# Mutating a nanobody against a C-type lysozyme inhibitor domain

The target is a C-type lysozyme inhibitor domain-containing protein from Devosiaceae.

Target sequence: MRHFHALPLAAAALLITTGLSHAQATTGASLSLTLESAGDIERRIVTYQCEDEQALSVQYVNAAPNFLAIVPVDGVNHVFATTISASGARYVSGPYEWWSHQGEGTLRDLMQDEDAEPLATCTEVSNTP

Starting nanobody: QVQLVESGGGLVQAGGSLRLSCAASGNTGRVDIAGWYRQTPGSQRELVATINAGGKLDAGNTNYVDSVKGRFTISGDNAKNTVYLQMSSLKPEDTAVYYCNLRIRVSITKPREDYWGQGTQVTVSS

Computed backbone of the complex, before any changes:
């Protein structure tokens, strides 16, 4: 008994997504964080009107000893943490600084010269009952 | 809407110099980061130099890949919306297509936009 069978090669349609390294590295990930505080916890959202007709909504989280500001930069929310300040409240996230003082807020890129223009200069939207 | 045009490439002897220019046209907004990259066939595009401009192409912190430190200088001219790469003491290993990149901030409420030039060939003969 001698017969040769040509096995059909199954055409494996391997869909090689050329975007594997482009699309799948960072999309859809999320993380939840729980802050513990011995004291009261406060969350408040403050709306700012900035120069160039931009508006920012900044969320402040006061959960001692953690004091955070959630500030949108380039359309993405960044978590800022407090830092030393002589006046007002200073928060940092990577190269960015958010400084809040007396109803004003200033967003800066700390990798730029100190005399560089801020990324945003903002005033808290006042309540008018 | 923004277009980048590189120029100044060409053939040069080892030890020679070239100055690459990248002229930006269109509504450039605020150029946040400017840079030069290079690529050889079969390799990934490599960072060469950057300026953290923050709207001032002639200021900001510069960074270089180790292989070009002391030989290449990135700079800019705000008035001309132009970024330069001064290349000195060129080596055959510097042979590549050089690309200009601008990361532009139109608004802090939107993602920054990346723009690339078409590239300019630099060939260093031994």
């Amino acid at each position: 008994m001698r017969h040769f069978h040509a096995l059909p090669l199954a055409a494996a349609a391997l869909l090689i997504t050329t975007g594997l390294s482009h699309a799948q590295a960072t999309t859809g990930a999320s993380l939840s964080l729980t802050l513990e505080s011995a004291g009261d916890i406060e969350r408040r959202i403050v709306t700012y009107q900035c120069e160039d007709e931009q508006a920012l909504s900044v969320q402040y989280v006061n959960a001692a000893p953690n004091f955070l500001a959630i500030v949108p930069v380039d359309g993405v929310n960044h978590v800022f943490a407090t830092t030393i300040s002589a006046s007002g409240a200073r928060y940092v996230s990577g190269p960015y600084e958010w400084w809040s003082h007396q109803g004003e807020g200033t967003l800066r890129d700390l990798m730029q010269d100190e005399d560089a223009e801020p990324l945003a200069t903002c005033t808290e939207v006042s309540n008018t009952p | 809407q923004v277009q980048l045009v590189e120029s100044g490439g060409g053939l040069v002897q080892a030890g020679g110099s070239l100055r690459l220019s990248c002229a930006a046209s269109g509504n450039t907004g605020r150029v946040d980061i400017a840079g030069w990259y290079r690529q050889t066939p079969g390799s990934q595009r490599e960072l060469v130099a950057t300026i953290n401009a923050g709207g001032k192409l002639d200021a900001g912190n510069t960074n270089y890949v180790d292989s070009v430190k002391g030989r290449f200088t990135i700079s800019g001219d705000n008035a001309k919306n132009t970024v330069y790469l001064q290349m000195s003491s060129l080596k055959p290993e510097d042979t590549a297509v050089y690309y200009c990149n601008l990361r532009i901030r139109v608004s802090i409420t939107k993602p920054r936009e990346d723009y690339w030039g078409q590239g300019t060939q630099v060939t260093v003969s031994s």

All structures and binding outcomes here are computed predictions, not laboratory measurements.

## Trial 1

Given arginine 30 to phenylalanine, isoleucine 108 to threonine and arginine 112 to lysine, the variant is expected to bind less well than the starting design, which remains the template.

In the template, binder Arg30 hydrogen-bonds to target Gln112 and the backbone of Glu117 and Pro118. Binder Ile108 rests against target Leu56 and Leu119, and binder Arg112 forms a salt bridge with target Asp74. The variant cannot be placed reliably, and no single mutation can be blamed.

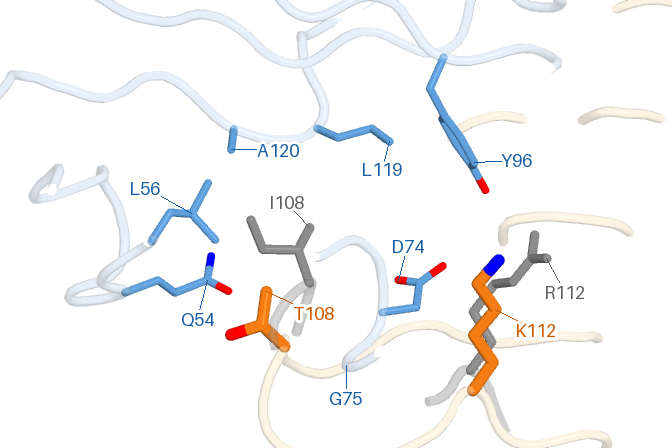
Isoleucine 108 to threonine and arginine 112 to lysine, overlaid on the template's pose, with old side chains gray, new ones orange and target residues, including Leu56, Asp74 and Leu119, blue. These views use one predicted model apiece and draw its polar contacts as dashes; a bond that most other predictions lack is treated as absent in the text.

## Trial 2

Scoring of asparagine 52 to arginine places it above the template in predicted binding.

Asn52, in the binder's CDR2, only grazes target Met111 and Gln112. The longer, positively charged arginine lies against Met111 and forms a salt bridge with target Asp109. These contacts plausibly outweigh the hydrogen bonds to Gln112 that binder Arg30 and Asp32 give up. The variant becomes the template.

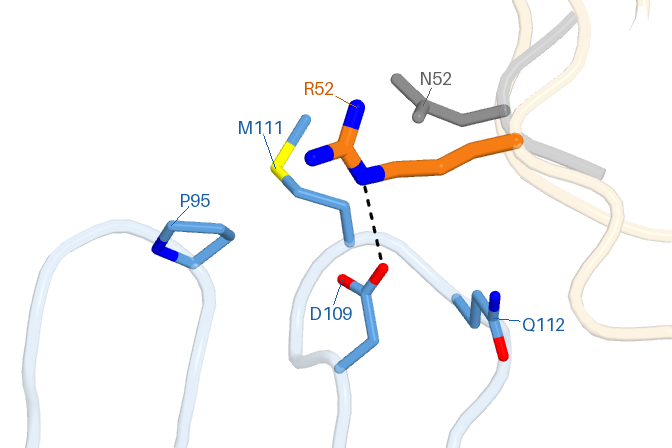
Asparagine 52 to arginine beside target Asp109, Met111 and Gln112.

## Trial 3

Were the binder to take on arginine 105 to tryptophan and arginine 112 to lysine, the predicted result would be improved binding.

In CDR3, position 105 trades a salt bridge with target Asp74 for broader packing against target Val73, Asp74, Tyr96 and Leu119. A large aromatic ring seems to suit this mostly hydrophobic patch. Binder Lys112 preserves the other salt bridge to Asp74 and adds hydrogen bonds to Asp74 and Tyr96. Either mutation could drive the gain, and both carry forward.

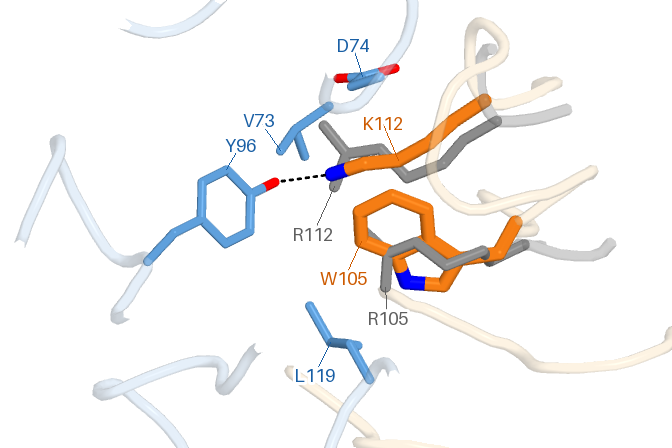
Arginine 105 to tryptophan and arginine 112 to lysine beside target Val73, Asp74, Tyr96 and Leu119.

## Trial 4

Given arginine 30 to lysine, tryptophan 105 to glycine and isoleucine 108 to valine, binding is expected to fall far short of the template's.

Glycine removes the ring covering the hydrophobic patch, and valine shortens a side chain that meets target Gln54, Leu107, Leu119 and Ala120. Lost packing is a likely cause, although there is no dependable pose to confirm it.

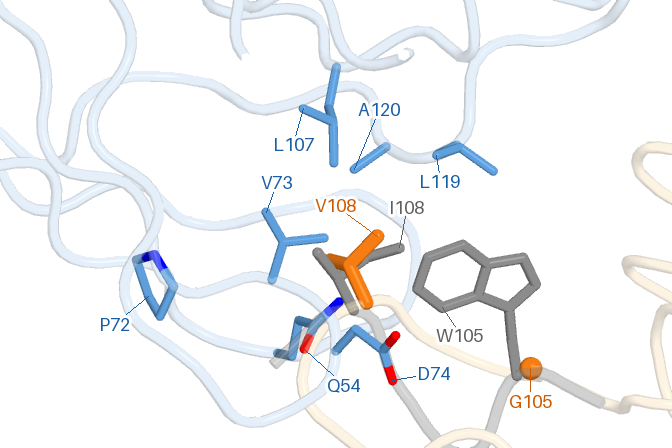
Isoleucine 108 to valine and tryptophan 105 to glycine, overlaid on the template's pose near target Val73, Leu107 and Leu119.

## Trial 5

Scoring of threonine 109 to valine, lysine 110 to arginine and proline 111 to asparagine puts predicted binding far below the template's.

Binder Thr109 touches target Pro72 and shares a backbone hydrogen bond with target Gly75, against which binder Pro111 also sits. Binder Lys110 makes little contact. Removing the proline may loosen CDR3, but the mutations are not separated and the variant's placement is uncertain.

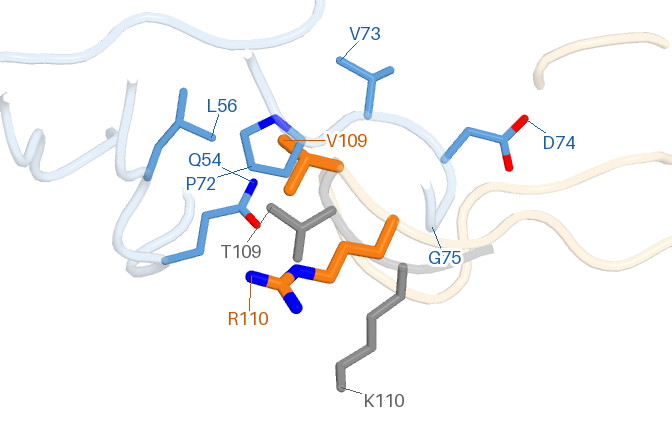
Threonine 109 to valine and lysine 110 to arginine, overlaid on the template's pose near target Pro72, Asp74 and Gly75.

## Trial 6

Were the binder to take on threonine 109 to asparagine alone, the result would be a large predicted loss of binding.

Asparagine keeps the contacts with target Pro72 and Gly75 and adds a hydrogen bond to the backbone of target Ala55. The contacts do not explain the loss. The template keeps Thr109.

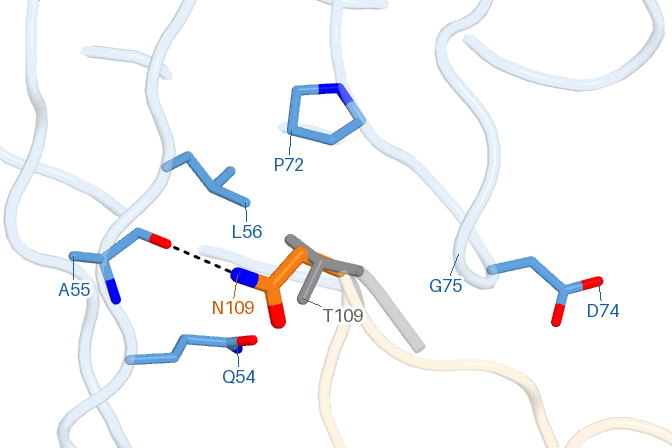
Threonine 109 to asparagine beside target Ala55, Pro72 and Gly75.

## Trial 7

Given arginine 30 to lysine, the variant is expected to bind about as well as the template.

In CDR1, Arg30 hydrogen-bonds to the target backbone at Glu117 and Pro118 and leans on Leu119. Lysine bonds to the Leu119 backbone instead, suggesting that either long, positive donor can serve this stretch. The template keeps Arg30.

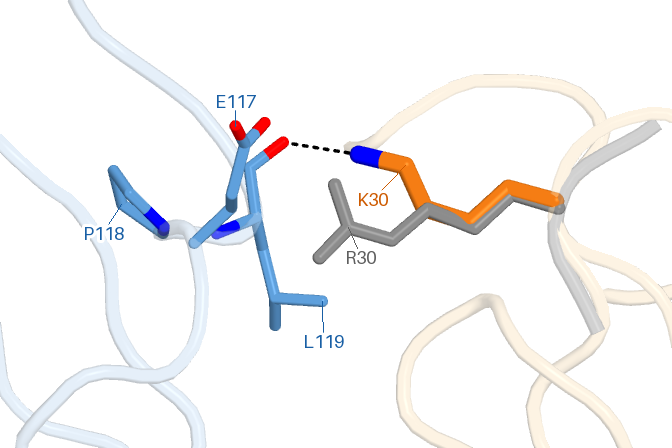
Arginine 30 to lysine beside target Glu117, Pro118 and Leu119.

## Trial 8

Scoring of arginine 52 to leucine places it far below the template in modelled binding.

Leucine is shorter and uncharged, so it cannot reproduce the salt bridge with target Asp109, and no reliable pose emerges. A hydrophobic side chain near target Met111 is apparently not enough.

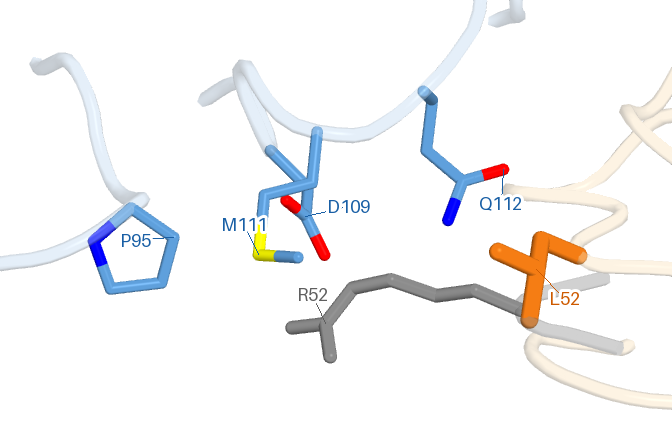
Arginine 52 to leucine with target Asp109, Met111 and Gln112.

## Trial 9

Were the binder to take on alanine 53 to valine, threonine 109 to proline and lysine 112 to arginine, predicted binding would drop sharply.

Binder Ala53 only brushes target Gln112, while binder Lys112 engages target Asp74 and Tyr96. Proline restricts the backbone and lacks an amide hydrogen, so it could disturb the pairing of binder position 109 with target Gly75. With combined mutations and no trustworthy pose, this remains conjecture.

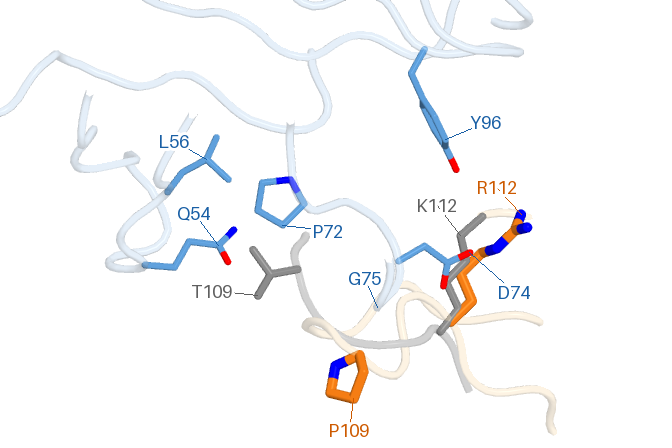
Threonine 109 to proline and lysine 112 to arginine, overlaid on the template's pose near target Asp74, Gly75 and Tyr96.

## Trial 10

Given glycine 54 to tyrosine and threonine 109 to isoleucine, the variant is expected to fall short of the template in binding.

Where binder Gly54 hardly meets the target, tyrosine packs against target Leu119 and hydrogen-bonds to its backbone. Binder Ile109 retains threonine's contacts and also touches target Gln54. Binder Lys112 loses its hydrogen bond to target Tyr96, but the contacts offer no clear explanation overall.

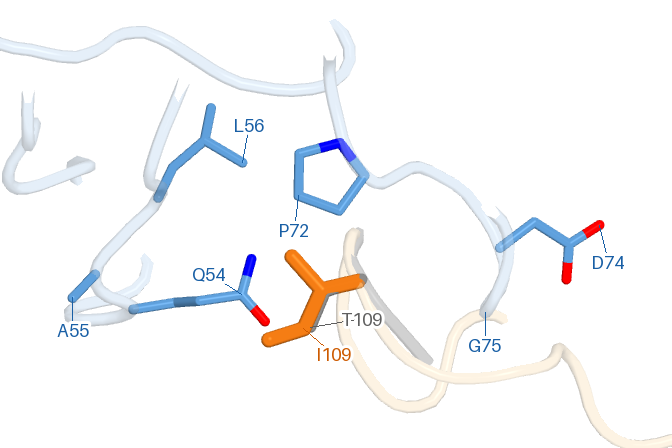
Threonine 109 to isoleucine beside target Gln54, Pro72 and Gly75.

## Trial 11

Scoring of alanine 53 to serine, glycine 54 to arginine and leucine 57 to lysine places the variant above the template in predicted binding.

These CDR2 positions start with little or no contact. Now Ser53 makes a backbone hydrogen bond with target Gln112, while Arg54 lies against target Gln112 and Ala116 and pairs backbones with Asp113. Binder Lys57 only skims Asp113.

Nearby, binder Lys56 gains hydrogen bonds to the target backbone at Leu110 and Met111, and binder Arg30 regains its bond to Gln112. Binder Arg52 loses its salt bridge and its bond to Gln112. A closer fit along this acidic target loop probably compensates. All three mutations enter the template, with their individual shares unknown.

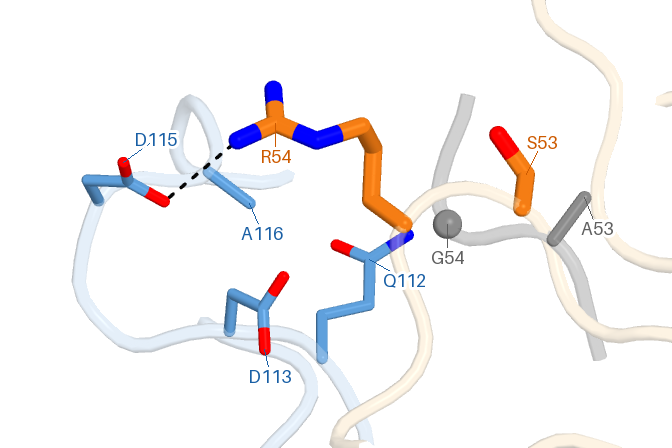
Glycine 54 to arginine and alanine 53 to serine near target Gln112, Asp113 and Ala116, with the old binder overlaid on the new pose.

## Trial 12

Were the binder to revert arginine 52 to asparagine and arginine 54 to glycine, the result would be a large predicted loss of binding.

Binder Asn52 scarcely reaches target Met111. Binder Gly54 keeps the backbone bond with target Asp113 but loses the packing against Gln112 and Ala116. Backbone pairing alone therefore seems insufficient, and at least one arginine appears to matter through packing or charge.

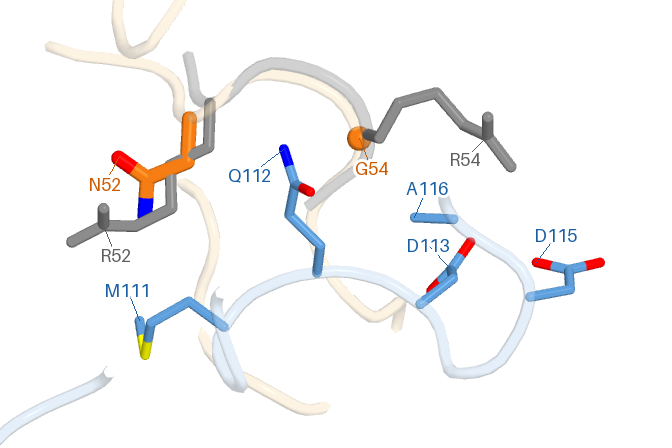
Arginine 54 to glycine and arginine 52 to asparagine beside target Met111, Gln112, Asp113 and Ala116.

## Trial 13

Given arginine 54 to threonine and proline 111 to leucine, the variant is expected to bind far less well than the template.

Threonine lacks arginine's reach toward target Gln112 and Ala116, and leucine replaces the rigid ring beside target Gly75. Either could be responsible, and the modelled complex is too uncertain to tell.

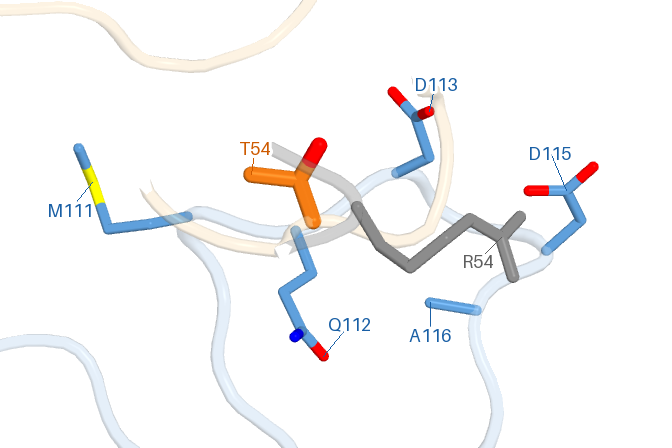
Arginine 54 to threonine, overlaid on the template's pose near target Gln112, Asp113 and Ala116.

## Trial 14

Scoring of lysine 56 to tyrosine and threonine 109 to isoleucine puts computed binding far below the template's.

Binder Lys56 runs along target Leu110 through Asp113, whereas tyrosine finds no stable contact. Binder Ser53 and Arg54 also lose their backbone hydrogen bonds. Binder Ile109 keeps the contacts with target Pro72 and Gly75. This points toward a disrupted CDR2, though isoleucine, also present in trial 10, may contribute.

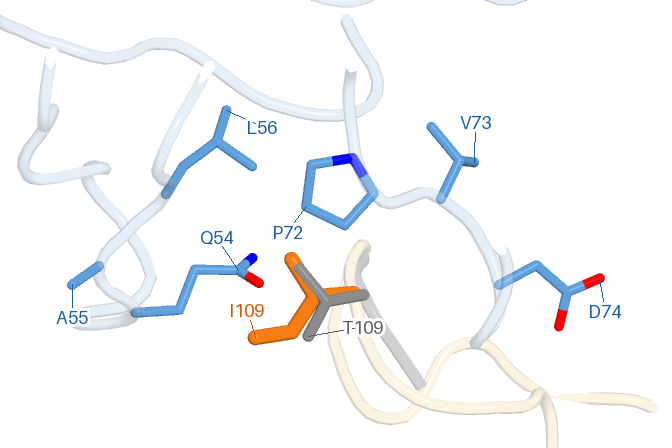
Threonine 109 to isoleucine beside target Gln54, Pro72 and Asp74.

## Trial 15

Were the binder to take on alanine 59 to valine, the predicted result would be weaker binding.

Binder Ala59 lightly brushes target Met111, while valine makes no lasting contact. Binder Arg54 shifts its packing from target Gln112 and Ala116 to Asp113, and binder Lys56 loses its bond to target Leu110. The extra bulk may reposition CDR2, at a cost that binder Arg52's restored salt bridge with target Asp109 does not offset.

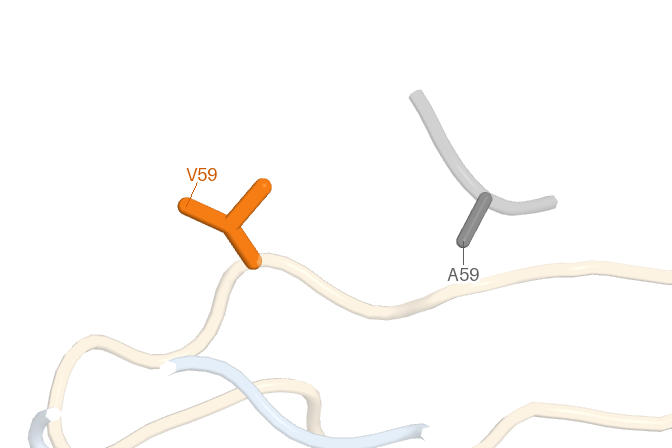
Alanine 59 to valine, with the old binder overlaid on the new pose.

## The resulting design

The best design is the template from trial 11, which carries Arg52, Ser53, Arg54, Lys57, Trp105 and Lys112. It is predicted to bind far better than the starting nanobody, and its interface is modelled with confidence.

Final sequence: QVQLVESGGGLVQAGGSLRLSCAASGNTGRVDIAGWYRQTPGSQRELVATIRSRGKKDAGNTNYVDSVKGRFTISGDNAKNTVYLQMSSLKPEDTAVYYCNLRIWVSITKPKEDYWGQGTQVTVSS

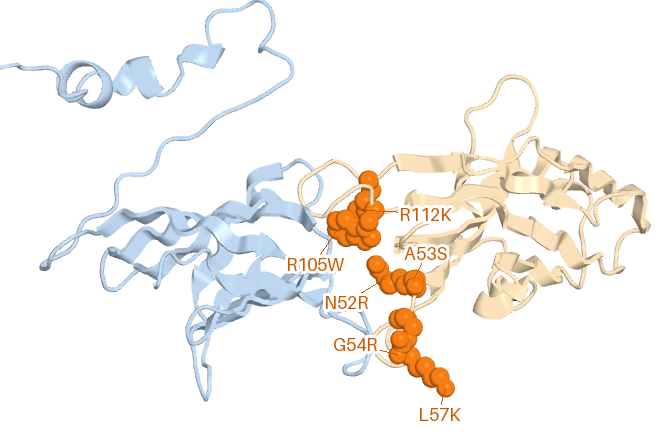
The final complex, with the target pale blue, the binder pale orange and side chains that differ from the start as orange spheres.

## What the predictions favor

In CDR3, the predictions favor an aromatic Trp105 against target Val73, Tyr96 and Leu119, together with a positive Lys112 at target Asp74. Binder Ile108 supplies hydrophobic packing against target Leu107, Leu119 and Ala120, while binder Thr109 and Pro111 fit beside target Gly75.

In CDR2, they favor long, positive side chains at 52, 54 and 56, accompanied by Ser53, giving both packing and backbone hydrogen bonds along the target loop from Leu110 to Ala116. In CDR1, arginine and lysine serve about equally at position 30.

The clearest mutations to avoid, each tested alone, are leucine at 52, asparagine at 109 and valine at 59. Every variant that shrinks Trp105 or Ile108, or replaces Lys56, Thr109 or Pro111, also has weaker predicted binding, although most of that evidence comes from combined mutations.